Design review: a minibinder against a phage-related protein from Bacillota

The site on this phage-related protein from Bacillota posed a problem of mixed chemistry. Aromatic and aliphatic side chains lay among acidic, basic and amide groups, spread over strands, loops and a helical stretch. A binder had to cover the greasy surface while leaving the polar groups either hydrated or paired with suitable partners.

Target sequence: MDIFDYATAGGKNLITEYIDELLIAERLEIYDIRNEIRDKGLDAFEKLNTRQLRGKLWEIKSSQTRIMYVVINQDGVAFLHICKKQKGKAEKLEIDKAIRRAKREGLL

Starting minibinder, 90 residues: QLFGLSFKVKLVGLNLTLTAVVPASPKNAKFAKKMAVKQAKFEAHDRGYKVKKVKITEEKFTEDGEPKIRVTTTVKLKKRSEDEDEDEDQ

A model of the two together, with the target as the first chain:
Amino acid sequence: MDIFDYATAGGKNLITEYIDELLIAERLEIYDIRNEIRDKGLDAFEKLNTRQLRGKLWEIKSSQTRIMYVVINQDGVAFLHICKKQKGKAEKLEIDKAIRRAKREGLL
Amino acid sequence: QLFGLSFKVKLVGLNLTLTAVVPASPKNAKFAKKMAVKQAKFEAHDRGYKVKKVKITEEKFTEDGEPKIRVTTTVKLKKRSEDEDEDEDQ
């Protein structure tokens, strides 16, 4: 399964930019998640800690990180936003950002 | 063919229903059913309930010439209470 990371209009990959700033233990956890998805496709999501956020928009939870995504089809997934774990209003703001990105890409 | 899994979630009383439509295939149906159970547990917990019973059904149909499966997950909930242990099976 291919992973399509959200990028700016100028082509900056916002997902890998965030991952590259993580401490090594968390960065390795995210790489393991990405490799599971590449290797196992849809079957990877059954074992990941996931929840639906809104419509086709879902969330993967790691130890300290949240990845917001849309499965496009059995061959592709869009990673739309990545942030630290948060609660309350801060979490809602991050989810709203992912929703706006999903709508901009025609995925919601 | 665009495949984004989306559950329509409805709560009426203590009955929680999750409905999804996927392109008809055993693989898509299996995936939708497994994700439905996970999402149902989350939806119940998030609302302060416990899951009592889960029933999953699928229905094949055609939409715009495309074969599809509707996966319906019906969840009976129970409220949290100090008497929850009294409801255990023997």

None of these binders was made or assayed, so every structure and every effect on binding is a computed prediction.

In the starting model, the binder met the target through its N-terminal loop and its first helix. Each variant was built on the best design so far, called the template, and was compared with it. All mutations were in the binder.

Variant 1. K34→R changed a helix lysine that lay against target E46 and formed a salt bridge with it. What this variant did to predicted binding, relative to the template, was essentially nothing. Arginine kept both the packing and the salt bridge, which suggested that either cationic group could serve the glutamate. The template retained K34.

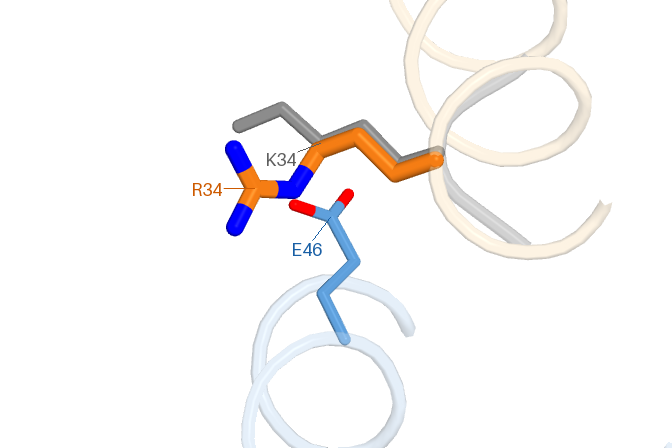
Binder K34→R beside target E46, with the old side chain in gray, the new one in orange and the target residue in blue. Only one of the repeated predictions is pictured each time, with dashes for its possible hydrogen bonds; the discussion ignores those that don't recur across predictions.

Variant 2. Q39→E replaced a helix glutamine that rested on target Q52 and hydrogen-bonded to its backbone. The predicted effect was unfavorable for binding, and the mutation was dropped. The variant could not be placed reliably on the target. Glutamate has nearly the shape of glutamine but lacks its amide donor, so a lost bond to the backbone, or the cost of burying a charge, may have been responsible.

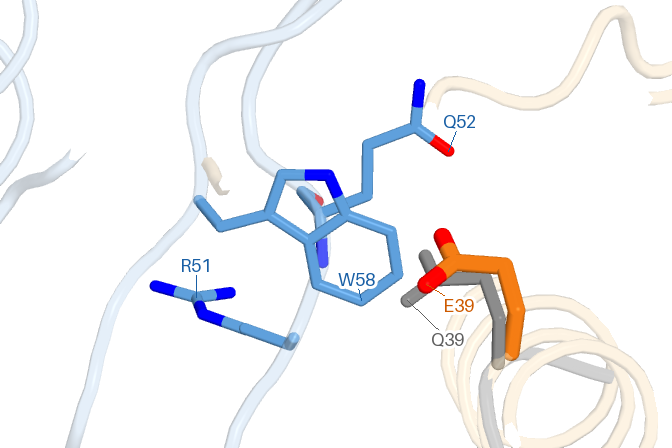
Binder Q39→E, laid onto the template's pose, with target R51, Q52 and W58.

Variant 3. F7→W enlarged a loop residue that contacted target Q52 and W58 and bonded to Q52 through its own backbone. In summary, the prediction was a setback. No dependable model of the complex emerged, although one possibility was that the larger indole did not fit where the phenyl ring had sat. The binder kept F7.

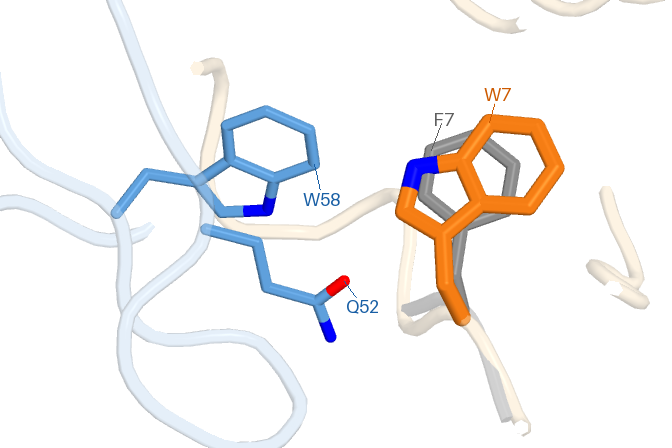
Binder F7→W, superposed on the template's pose, with target Q52 and W58.

Variant 4. F3→Y and L5→W altered the loop together. Binder F3 had touched target L42 and N73 and paired its backbone with that of I72, while binder L5 had lain against target W58 and made a backbone hydrogen bond to it. Grafting both onto the template loosened its predicted grip, and neither was kept. The binding geometry was uncertain. Added bulk may have crowded the loop, but the effects of the two mutations could not be separated.

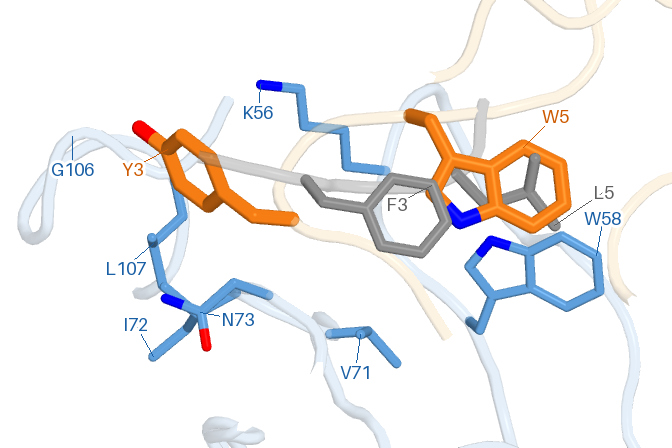
Binder F3→Y and L5→W, laid onto the template's pose, with target residues including K56, W58, I72 and N73.

Variant 5. M35→E put a carboxylate in place of a helix methionine that nestled against target F45 and W58. What this did to modelled binding was reduce it, so M35 stayed. There was no trustworthy pose to inspect. A flexible, nonpolar thioether suits aromatic neighbors, whereas glutamate would probably have had to shed water there with little compensation.

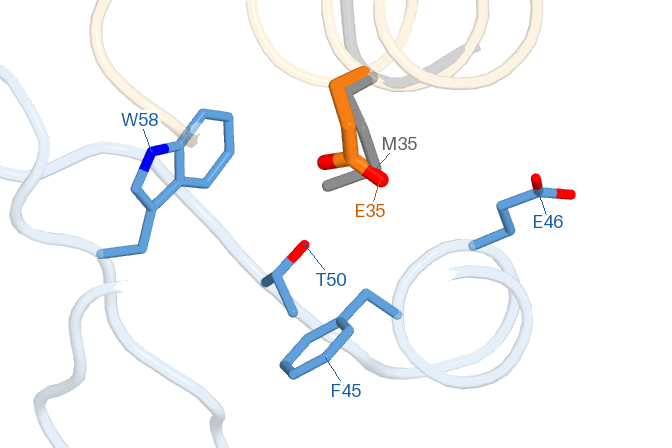
Binder M35→E, superposed on the template's pose, with target F45, E46, T50 and W58.

Variant 6. G4→D added an acidic side chain to a loop glycine that only grazed target K56, V71 and I72. The computed effect was unfavorable for binding, and the template was unchanged. The complex was too uncertain to show whether aspartate reached the target lysine. Glycine's sparse contacts did not explain the loss, but its small size or its freedom of backbone angles may have mattered.

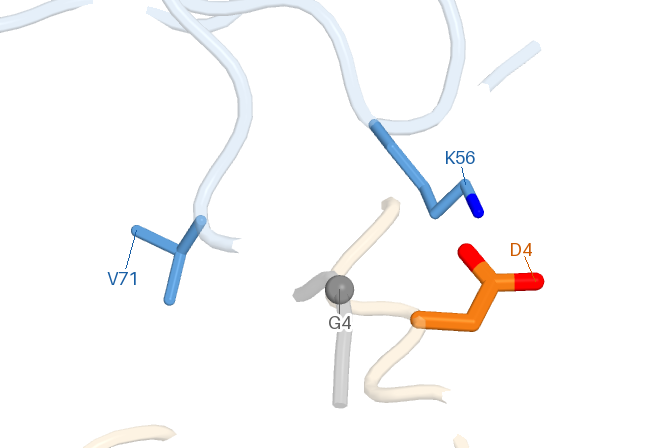
Binder G4→D with target K56 and V71.

Variant 7. G4→P came with Q39→S, changing both that lightly contacting glycine and the glutamine bonded to the backbone of target Q52. The pair amounted to a predicted setback and was discarded. No convincing pose was obtained. Proline restricts the backbone and removes its NH, and serine has less reach than glutamine, so either mutation could have contributed.

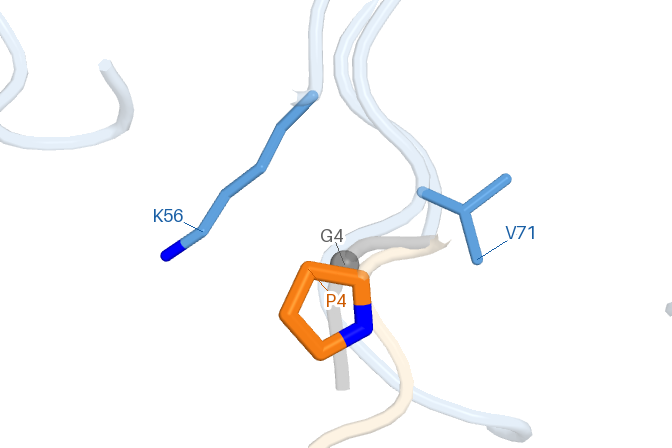
Binder G4→P with target K56 and V71.

Variant 8. F3→L was combined with A20→G. Binder F3 had contacted target L42 and N73 and shared a backbone bond with I72, whereas A20, in the binder's second strand, had no persistent contact with the target. Grafting these onto the template greatly improved its predicted grip, and both were carried forward. Binder L3 preserved the old contacts and also reached target V71. Elsewhere, binder G4 gained a backbone bond with target V71, binder L2 met target K56, and binder M35 met target T50. Leucine may have let the loop settle more closely along the target strand, though an indirect contribution from A20→G could not be excluded.

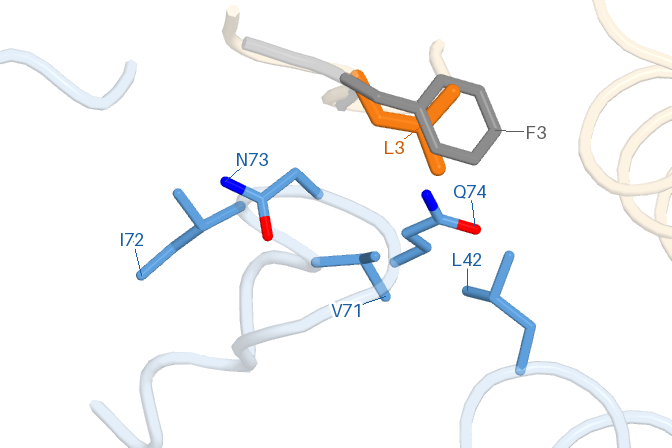
Binder F3→L with target L42, V71, I72, N73 and Q74.

Variant 9. K34→R was applied to the new template, in which the lysine still lay against target E46 in a salt bridge. It made essentially no difference to predicted binding and was not adopted. Arginine again reproduced the lysine's contacts, consistent with the charge mattering more than the shape of the group carrying it.

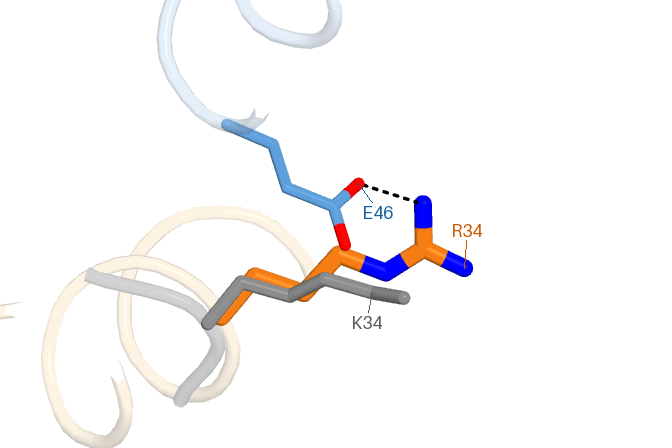
Binder K34→R with target E46.

Variant 10. L2→F and M35→W introduced larger aromatic residues. In the loop, binder L2 had touched target K56 and I72, and in the helix, binder M35 had sat against target F45, T50 and W58. The predicted effect was strongly unfavorable for binding, and the template stood. The variant had no well-defined placement. A rigid indole might have overfilled the space occupied by methionine, but this pair alone could not show which mutation was responsible.

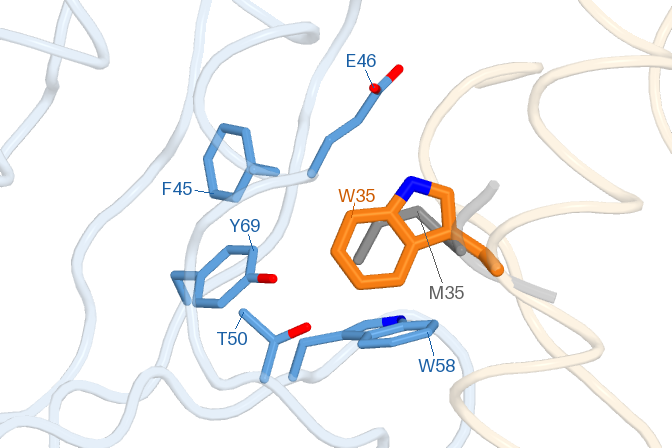
Binder M35→W with target F45, E46, T50, W58 and Y69.

Variant 11. L2→F was next paired with K27→E. Binder L2 had contacted target K56 and I72, while binder K27, in the helix, only brushed target L42 and Q74. In sum, the prediction was a large improvement, and this variant became the template. Binder F2 kept the leucine's partners and extended to target V70 and L107, binder F31 gained contact with target V71, and binder E27 remained peripheral. Broader nonpolar coverage by the phenyl ring was the likelier explanation, although the mutations arrived together. The result also pointed to M35→W as the liability in variant 10.

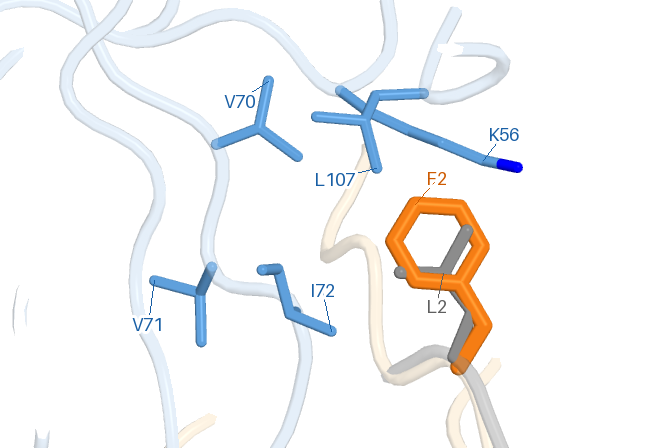
Binder L2→F with target K56, V70, V71, I72 and L107.

Variant 12. G4→Q and K34→N replaced the glycine whose backbone paired with target V71 and the lysine that bridged to target E46. Grafting them onto the template loosened its modelled grip greatly, so both were left behind. Binder Q4 kept the backbone bond, hydrogen-bonded to target K56 and lay against target K56, V70 and L107, the very residues with which binder F2 lost contact. Binder N34 still touched target E46, with a hydrogen bond in place of the salt bridge. The glutamine appeared to have gained its contacts by displacing the phenyl ring, but the lost charge pair could also have been costly.

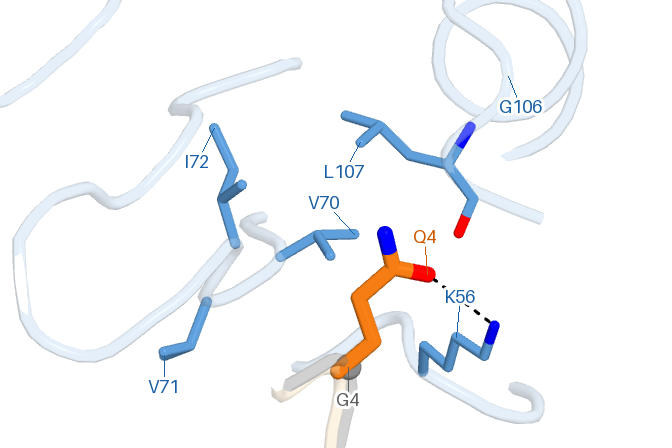
Binder G4→Q with target K56, V70, V71, I72, G106 and L107.

Variant 13. L5→V and F7→K changed loop residues that both leaned on target W58, with their backbones bonded to target W58 and Q52, respectively. What the pair did to predicted binding was reduce it sharply, and the binder kept L5 and F7. New contacts could not be assigned with confidence. A shorter, branched valine and a charged lysine plausibly covered the target's indole less well, though neither was examined alone.

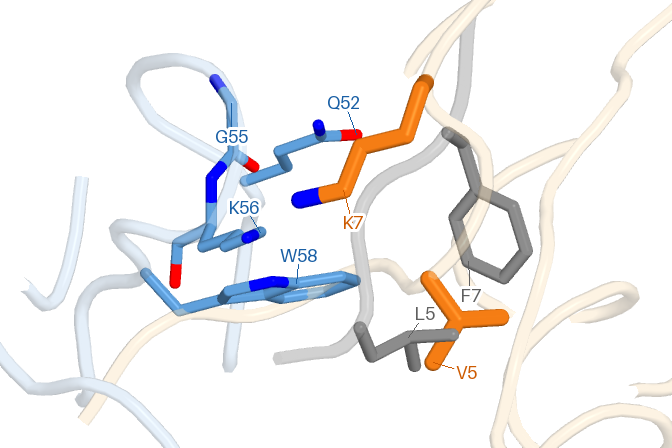
Binder L5→V and F7→K, laid onto the template's pose, with target Q52, G55, K56 and W58.

Variant 14. L3→W enlarged the loop leucine that touched target L42, V71 and N73 and paired its backbone with I72. The predicted effect was favorable for binding, and W3 entered the template. Tryptophan retained those contacts, added packing and a hydrogen bond with target Q74, and bonded through its backbone to target K56. Binder G4 switched its backbone partner from target V71 to I72, the backbone of binder Q1 bonded to target N73, and binder S6 bonded to target Q52. The indole probably suited this partly polar spot by offering both a broad nonpolar face and an NH donor. Its gain also argued against small size alone as the explanation for variant 8.

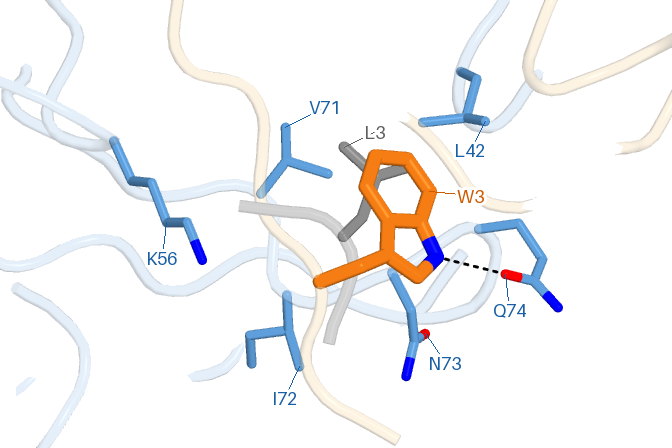
Binder L3→W with target L42, K56, V71, I72, N73 and Q74.

Variant 15. G4→D was tried on this template, where the glycine now shared a backbone bond with target I72. The prediction came to a large setback, and G4 was retained. Once more, the aspartate variant could not be positioned reliably. Every variant replacing this glycine had fared worse, consistent with a side chain there disturbing the loop or its neighbors, although only aspartate had been tried in isolation.

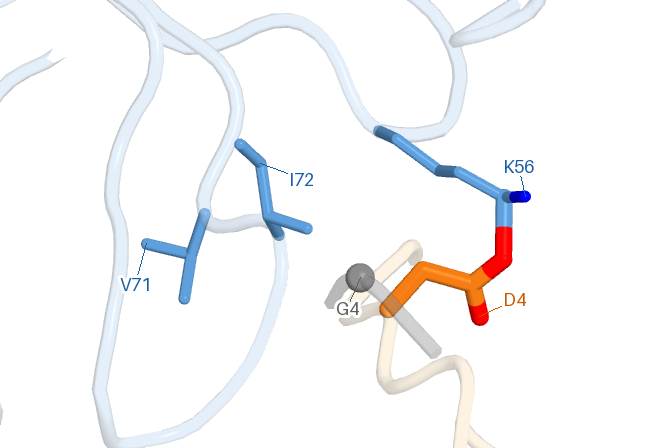
Binder G4→D with target K56, V71 and I72.

Variant 16. F2→L restored the original leucine where phenylalanine spanned target K56, V70, I72 and L107. Grafting this reversion onto the template greatly loosened its predicted grip, so F2 stayed. Leucine reached only target I72 and L107, and a regained backbone bond between binder G4 and target V71 did not compensate. This single mutation isolated the value of phenylalanine, which most likely lay in the wider surface covered by its ring.

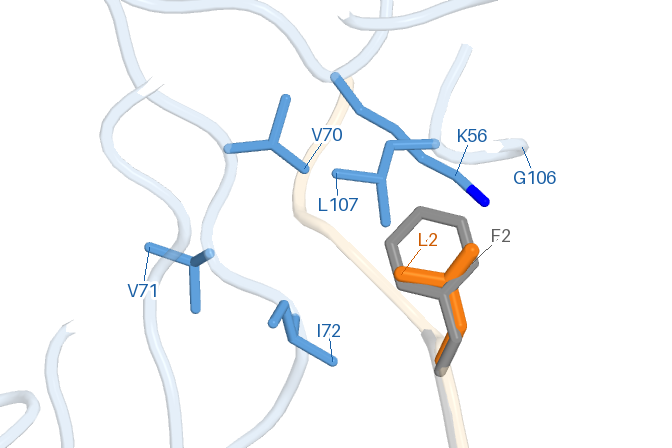
Binder F2→L with target K56, V70, V71, I72, G106 and L107.

Variant 17. E27→K reversed the charge of a helix residue that by now rested against target L42. What it did to computed binding was essentially nothing, and the template kept E27. Lysine touched the same leucine, presumably because either side chain could offer its methylene groups. Together with variant 16, this supported L2→F as the main source of the gain in variant 11.

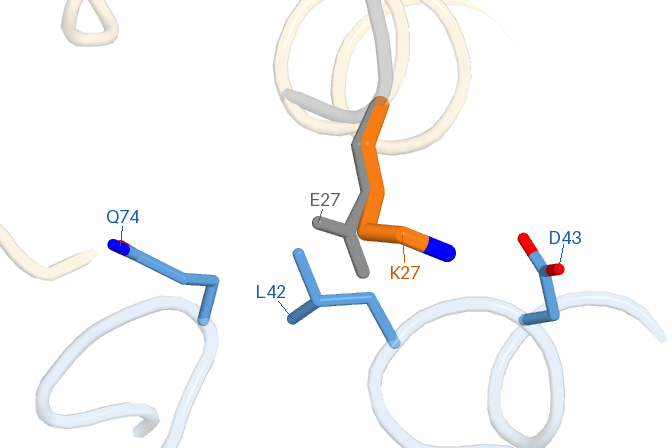
Binder E27→K with target L42, D43 and Q74.

The best design overall was variant 14, which differed from the start by L2→F, F3→W, A20→G and K27→E. Its predicted binding was far better than that of the starting design, and its interface was modelled with confidence.

Final sequence: QFWGLSFKVKLVGLNLTLTGVVPASPENAKFAKKMAVKQAKFEAHDRGYKVKKVKITEEKFTEDGEPKIRVTTTVKLKKRSEDEDEDEDQ

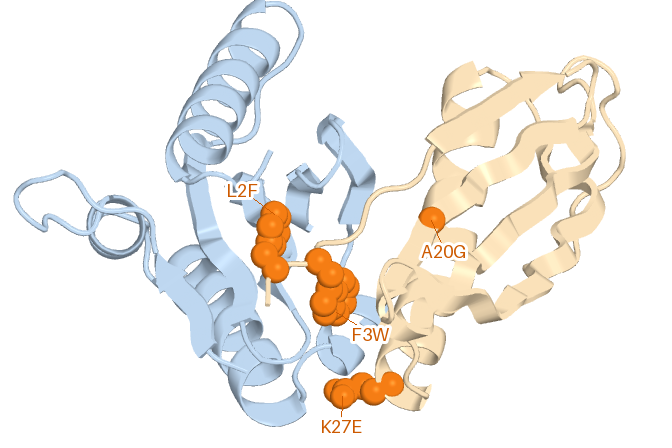
The final complex, with the target in pale blue, the binder in pale orange and the side chains that differ from the start as orange spheres.

The predictions favored a binder loop that paired its backbone with the target strand at I72 and spread aromatic side chains over the nearby surface. Binder position 2 did best with phenylalanine, covering target K56, V70, I72 and L107. Position 3 did best with tryptophan, reaching from target L42 to Q74, and position 4 with glycine. Binder L5 and F7 supplied nonpolar cover for target W58, and no variant that altered them helped.

On the binder helix, the predictions favored methionine at 35 against target F45 and W58, glutamine at 39 for the backbone of target Q52, and lysine or arginine at 34 for target E46. Binder position 27 accepted either charge, and the contribution of A20→G was never isolated. Other modelled contacts went unprobed by mutation: binder F31 lay on target L42, F45 and V71, binder K38 bonded to target T50 and nearby backbone, binder K30 paired with target D43, and binder F42 rested on target R51. The predictions argued against acidic residues at binder positions 4, 35 and 39, against tryptophan at 7 and probably at 35, and, more tentatively, against any side chain at 4 that competed for the surface beneath binder F2.